Designing a minibinder against ureidoglycolate lyase

How can a small helical protein fit a surface of loops and strands where acidic, basic and nonpolar side chains lie close together? This site on ureidoglycolate lyase poses that problem, since covering a nonpolar group can also strip water from a charged neighbor. All structures and outcomes here are computed rather than measured, with binding predicted from how a model rates the interface.

Target sequence: MKTLAIEPLTKEAFAAFGDVIELEGAKQIPINLGTTIRYHDLAKVDVTDENGRTLVNLFRGQPRSLPFEVKMLERHPLGSQAFVPLNDKPYLVVVAPVGELDESKIRAFVTSGWQGVNYAKGVWHHPLIALGDVSDFIVVDRGGEGLNLNEQDLAQPLWLTEDALSAVAV

Starting binder sequence: MTLAERLEYYYKGLQGARAMNALIEAAIARGDEGQEGQRYRRRLKDYVEEEARAEEYYNEIRAEYLAEQ

The predicted pose of the binder on its target:
Amino acid sequence: MKTLAIEPLTKEAFAAFGDVIELEGAKQIPINLGTTIRYHDLAKVDVTDENGRTLVNLFRGQPRSLPFEVKMLERHPLGSQAFVPLNDKPYLVVVAPVGELDESKIRAFVTSGWQGVNYAKGVWHHPLIALGDVSDFIVVDRGGEGLNLNEQDLAQPLWLTEDALSAVAV
Amino acid sequence: MTLAERLEYYYKGLQGARAMNALIEAAIARGDEGQEGQRYRRRLKDYVEEEARAEEYYNEIRAEYLAEQ
């Protein structure tokens, strides 16, 4: 049983995979005569390949249990995919760099607070892994023609464990 | 987490696994022959195993919780 370490989700650690959607660190712009703060440019949505268009969806994820077996990853070669949680429960994010899947470079993150993620185009990721309860997300991704889903089974399944999750609490 | 919080956590995960398997079984029973139906059939064993594992852990935590009451 090979386990995968879990890291706190940060912009720095996630930079190779996409964006972390959060207020911390964002450029803040006072607007509407100072009554509103615009937290500017939180994610690069990239959906136009092959005449794609932006979709706004809601994903309702069932909670998963630890230990959790990661048996596969998927990617969207024609578009980015942003997940904006509608609750503050943690969820797990499992990713690998674009290109041919390199299982030695798979990383796992746990979110805190209201952190969202935007997977850059072609980034390998595991489907939503919600924890604790049913969790809703606004999902901004691509609609259009073309093949926008690749799946690949791992040669060696990886495990996400309660111990690995507990170790993240600094 | 307290033991009571862990019990609730694992119960919710078991309910989630059961809900997912019920949806998959319904899709298979409808004879869904599209790409999504093929994905469901290929992964059916994995989801069944996930539910079984969730139930085992829930039962272990429940036994521990009851022993401390």
């Amino acid at each position: 049983m090979k386990t995968l370490a879990i890291e706190p989700l940060t912009k720095e650690a996630f930079a190779a995979f996409g964006d972390v959607i959060e207020l911390e660190g964002a450029k803040q712009i006072p607007i509407n005569l100072g009554t509103t703060i615009r937290y500017h440019d939180l994610a690069k949505v990239d959906v136009t390949d092959e005449n794609g268009r932006t979709l706004v969806n809601l994903f309702r994820g069932q909670p998963r249990s630890l230990p959790f077996e990661v048996k596969m990853l998927e990617r969207h070669p024609l578009g980015s995919q942003a997940f904006v949680p509608l609750n503050d429960k943690p969820y797990l994010v499992v990713v690998a760099p674009v290109g041919e899947l390199d299982e030695s470079k798979i990383r796992a993150f746990v979110t805190s607070g209201w952190q969202g993620v935007n997977y850059a185009k072609g980034v390998w990721h595991h489907p939503l892994i919600a924890l604790g309860d049913v969790s809703d997300f606004i999902v901004v991704d691509r609609g259009g023609e073309g093949l926008n889903l690749n799946e690949q089974d791992l040669a060696q399944p990886l495990w996400l464990t309660e111990d690995a999750l507990s170790a993240v609490a600094v | 987490m307290t033991l009571a919080e862990r019990l609730e956590y694992y119960y919710k995960g078991l309910q989630g696994a059961r809900a997912m398997n019920a949806l998959i079984e319904a899709a298979i029973a409808r004879g869904d022959e599209g790409q999504e139906g093929q994905r469901y059939r290929r992964r059916l064993k994995d989801y069944v195993e996930e539910e079984a594992r969730a139930e085992e852990y829930y039962n272990e935590i429940r036994a521990e919780y009851l022993a401390e009451q």

The binder has two helices. Each trial alters the running best, initially the starting design, and changes are carried forward only where stated.

Trial 1. What does E49D+E50L do in the binder's second helix?

Prediction: The pair is inferior by the score. Shortening binder Glu49 removes a like charge from beside target Glu69, but Leu50 gives up the salt bridge to target Arg64 and only grazes target Phe68. That loss may outweigh the relief, although neither change is tested alone.

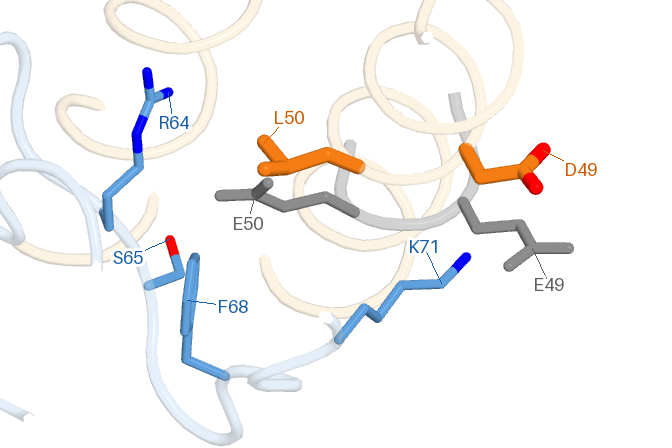
E49D+E50L near target Arg64, Ser65, Phe68 and Lys71, with old side chains gray, new ones orange and target residues blue. Here and below, any dashes link polar atoms that lie close in one sampled model; the description keeps to bonds found in a majority of the models.

Trial 2. How does Y10H fare in the first helix?

Prediction: It is predicted to be helpful and becomes the running best. Like tyrosine, the smaller histidine rests against target Glu162 and hydrogen bonds to it, so the contacts do not explain the gain.

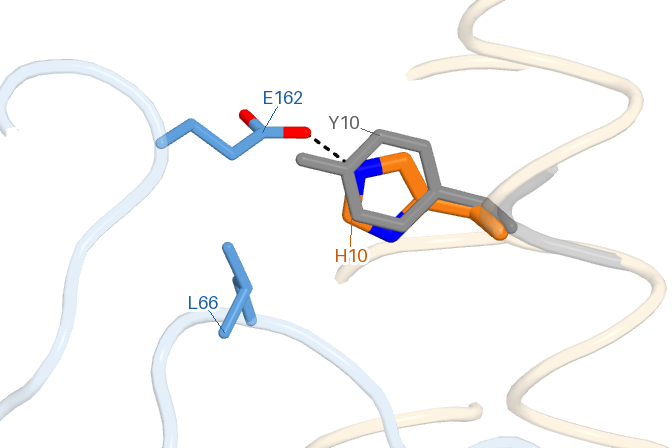
Y10H beside target Leu66 and Glu162.

Trial 3. What follows from K12I+A19L, also in the first helix?

Prediction: Together they are predicted to be very damaging. Binder Ile12 lies against target Pro63 and Gly132 but cannot make lysine's salt bridge to target Asp133. Leu19 meets target Gln62, as alanine does. The missing charge pair is a plausible cause, though the changes are not separated.

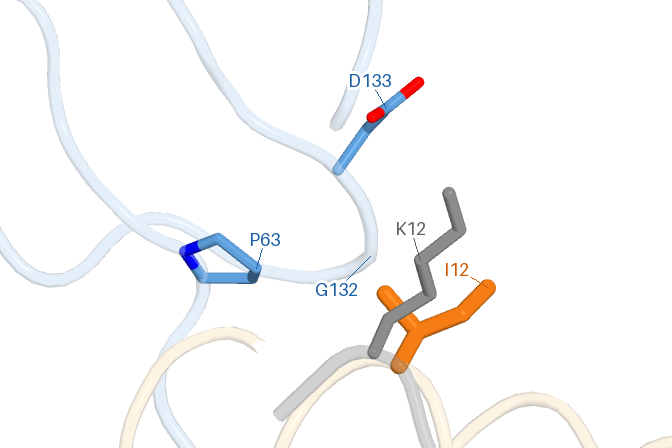
K12I with target Pro63, Gly132 and Asp133.

Trial 4. Does L44F in the second helix make a difference?

Prediction: It is predicted to be harmless, with about the same result as the running best. Neither side chain keeps steady contact with the target, and a new salt bridge from binder Arg43 to target Glu151 brings no evident benefit.

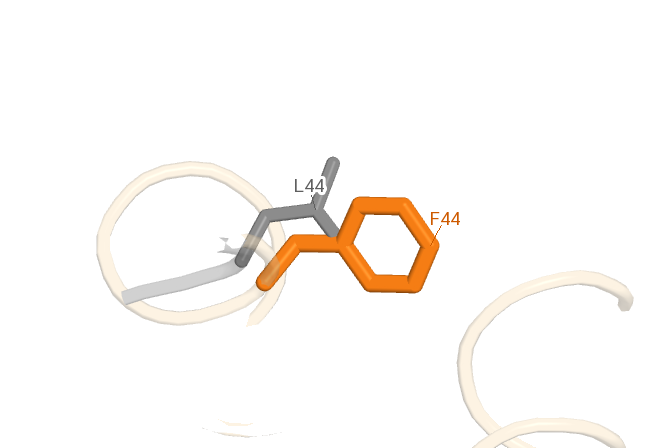
L44F, with no target residue close enough to draw.

Trial 5. What about R6M+R53L, one change in each helix?

Prediction: The combination is predicted to be harmful. Binder position 6 loses its salt bridge to target Glu162. Leu53 still leans on target Trp159, but its side chain cannot donate arginine's hydrogen bond to the backbone of target Pro67. Either polar loss could be responsible.

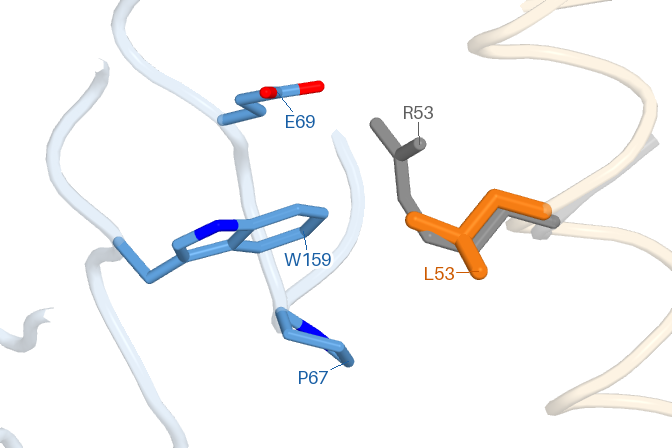
R53L among target Pro67, Glu69 and Trp159.

Trial 6. How does D46N affect the second helix's fit?

Prediction: By the score, it is inferior. Binder Asp46 sits against target Lys71 in a salt bridge, whereas asparagine offers only a hydrogen bond. Because the side chains are nearly the same size, the negative charge is probably what matters.

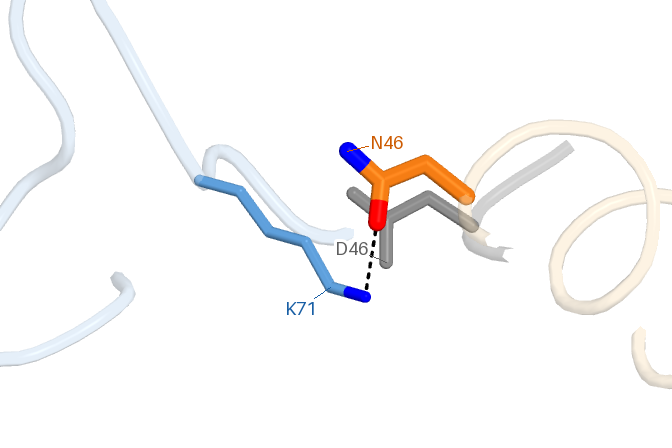
D46N facing target Lys71.

Trial 7. What happens with A17M+E49Q, which spans both helices?

Prediction: This design is far inferior by the score. Binder Met17 reaches target Arg64, while Gln49 reduces a salt bridge with target Lys71 to a hydrogen bond. Binder Arg53 also trades its bond to the backbone of target Pro67 for a salt bridge with target Glu69. Added bulk, lost charge or both may be the cause.

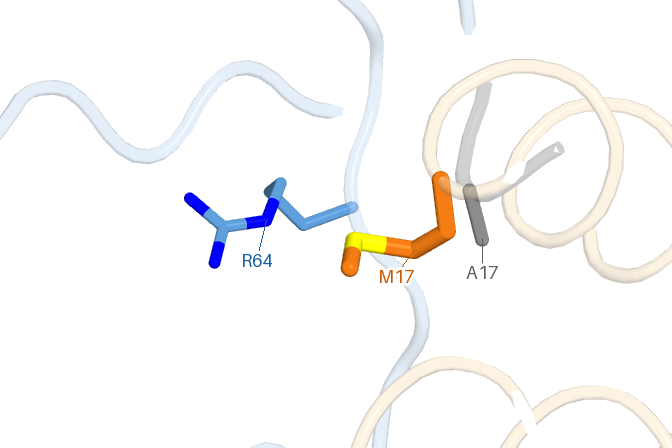
A17M next to target Arg64.

Trial 8. What is the effect of R6N+E50M, again across both helices?

Prediction: It is predicted to be very harmful. The neutral replacements lose the salt bridges to target Glu162 and Arg64, respectively, and binder Arg53 loses its hydrogen bond to target Pro67. Met50 keeps contact with target Phe68, which apparently cannot make up for the combined losses.

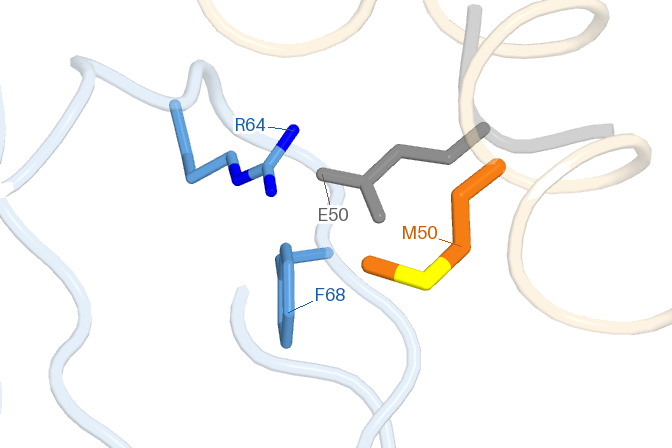
E50M with target Arg64 and Phe68.

Trial 9. How does the second helix take A54H?

Prediction: The change is predicted to be severely damaging. Binder Ala54 just brushes target Ser65, and with histidine no reliable bound arrangement emerges. The ring may be too large for the space beside this loop.

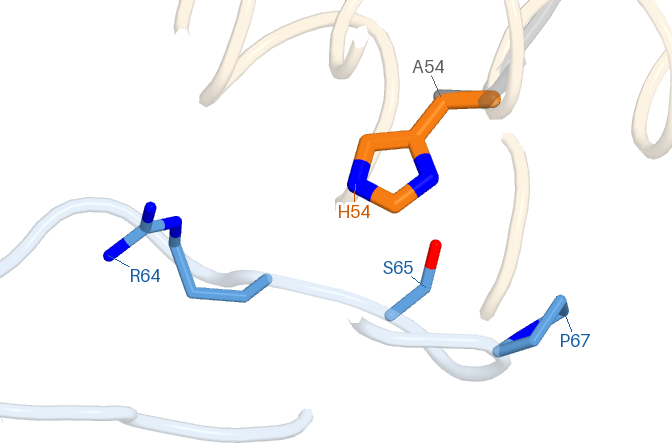
A54H near target Arg64, Ser65 and Pro67.

Trial 10. What does G13H do in the first helix?

Prediction: The result is far inferior by the score. Binder Gly13 skims the target loop at Pro63, Arg64 and Ser65, and the histidine design cannot be placed with confidence. Glycine, lacking a side chain, may permit a close approach that a ring blocks.

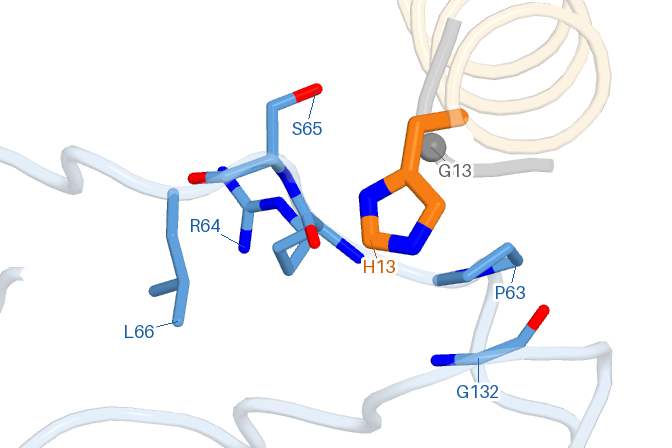
G13H beside target Pro63, Arg64, Ser65 and Leu66.

Trial 11. How does Y9F fare, one helical turn away?

Prediction: It is predicted to be advantageous and joins Y10H in the running best. Binder Phe9 keeps tyrosine's contacts with target Leu131 and Gly132 and adds target Leu66. The backbone of binder Gly13 also gains a hydrogen bond to target Ser65. A ring without a hydroxyl probably suits this leucine-lined patch better.

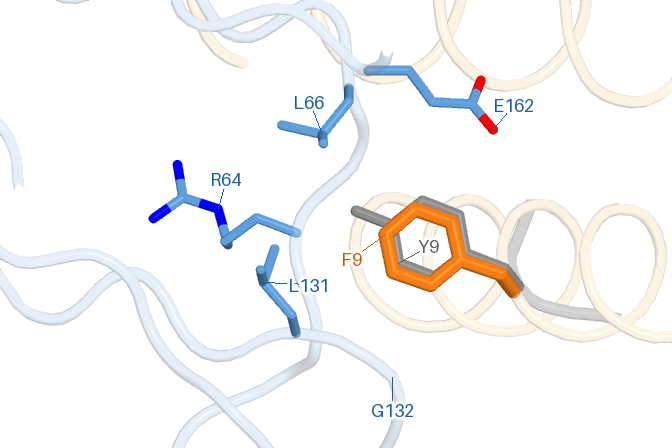
Y9F among target Leu66, Leu131 and Gly132.

Trial 12. What comes of H10Y+I61V, which restores the starting residue at binder position 10?

Prediction: The pair is superior by the score, and both changes enter the running best. Tyr10 keeps the hydrogen bond to target Glu162 and adds packing there, as does binder Met1, while Gly13 loses its backbone bond. Position 61, in the binder's second helix, has no lasting target contact before or after. Neither change can take sole credit, especially as histidine is favored in trial 2.

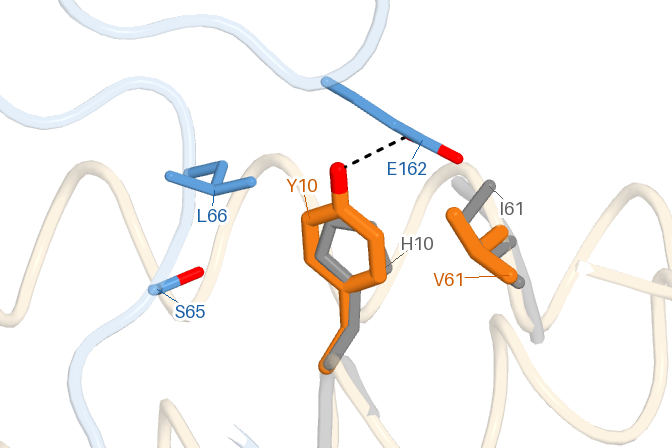
H10Y+I61V, with target Ser65, Leu66 and Glu162.

Trial 13. What does G13A+A54N bring?

Prediction: These changes are predicted to be harmful. Light touches become packing, with binder Ala13 against target Arg64 and Ser65, and Asn54 against that same serine. Other contacts rearrange, with binder Tyr10 gaining a hydrogen bond to the backbone of target Leu66 but losing its packing with target Glu162. The added bulk may shift the helices into a poorer fit.

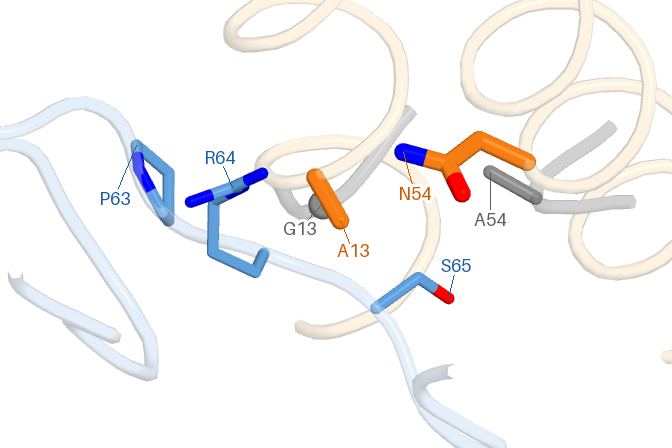
G13A+A54N around target Pro63, Arg64 and Ser65.

Trial 14. Does A19Y in the first helix make a difference?

Prediction: It is predicted to be tolerated, roughly matching the running best without replacing it. Tyrosine contacts target Gln62 just as alanine does, suggesting spare room here but little to gain from filling it.

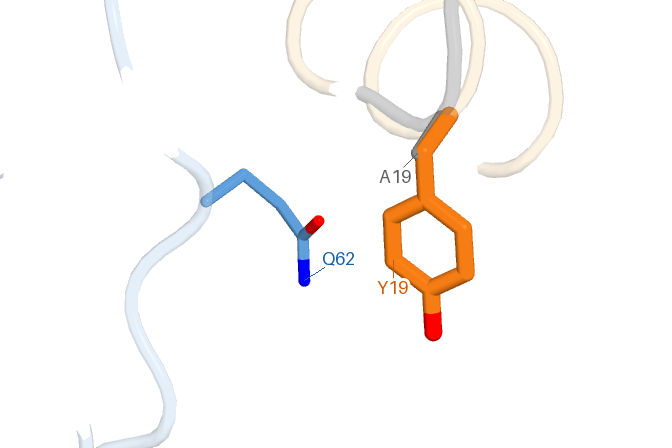
A19Y beside target Gln62.

Trial 15. How does G13N fare?

Prediction: It is predicted to be highly damaging. Binder Asn13 presses against target Arg64 and Ser65, which glycine only skims, and binder Arg53 loses its hydrogen bond to target Pro67. This again suggests crowding at the loop.

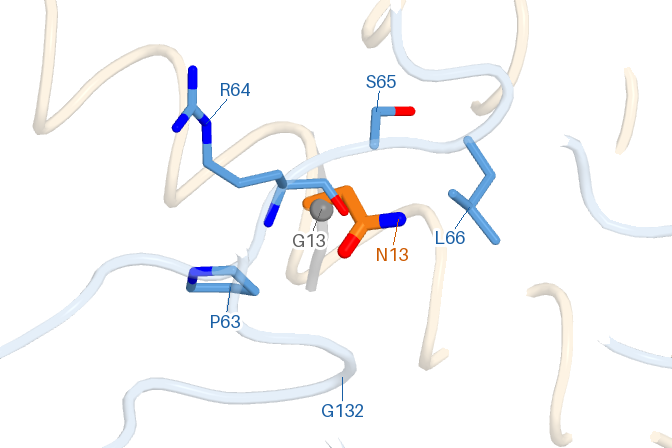
G13N near target Pro63, Arg64, Ser65 and Gly132.

Trial 16. What happens with G13Q?

Prediction: By the score, it is far inferior. With glutamine in place of binder Gly13, the modelled complex is too uncertain to assign contacts. A shortage of space would fit every replacement tried here.

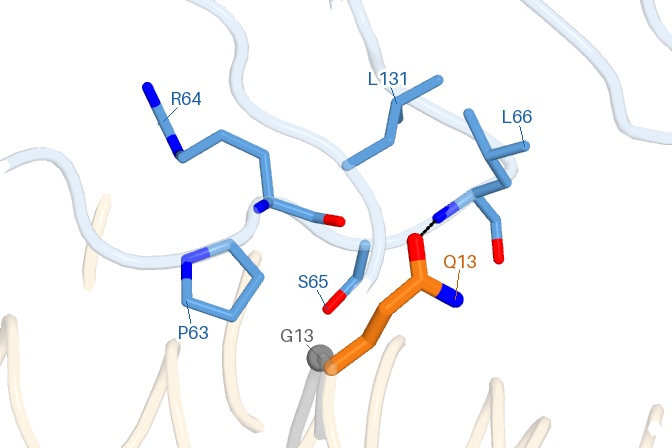
G13Q with target Pro63, Arg64, Ser65 and Leu131.

Trial 17. What does E5Q do in the first helix?

Prediction: It is predicted to be harmless, and the running best stands. Neither glutamate nor glutamine engages the target steadily, which may be why removing this charge leaves the result about the same.

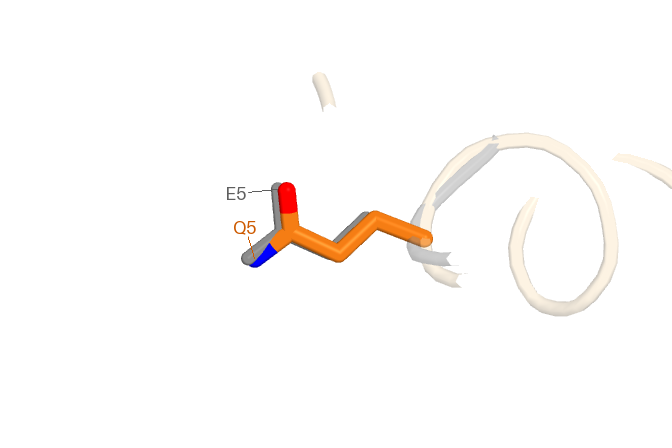
E5Q, with no target residue near enough to show.

The overall best is the design from trial 12, which is far superior to the start by the score and has a confidently predicted interface. With position 10 back to tyrosine, its net changes are Y9F+I61V.

Final binder sequence: MTLAERLEFYYKGLQGARAMNALIEAAIARGDEGQEGQRYRRRLKDYVEEEARAEEYYNEVRAEYLAEQ

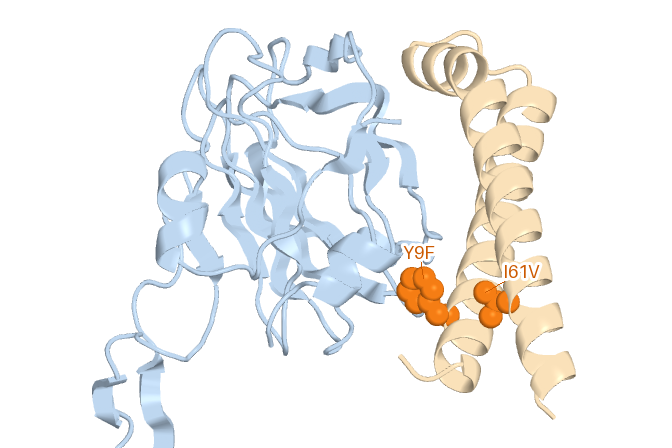
The final complex, with the target pale blue, the binder pale orange and side chains that differ from the start as orange spheres.

What does this target want from a binder? On the first helix, the predictions favor a nonpolar ring at position 9 against target Leu66 and Leu131, a hydrogen-bonding ring at 10 for target Glu162, and positive side chains at 6 and 12 for target Glu162 and Asp133.

On the second helix, they favor acids at 46 and 49 for target Lys71 and at 50 for target Arg64, plus Arg53 against target Pro67 and Trp159. Of these charged positions, only 46 is tested alone. Binder Arg39 and Arg43 also pair with target acids, and Tyr57 rests on target Pro67, but these are never varied.

The predictions argue against trading salt bridges for neutral side chains, and against adding bulk beside the target loop around Ser65, where they favor keeping binder Gly13 and Ala54 small.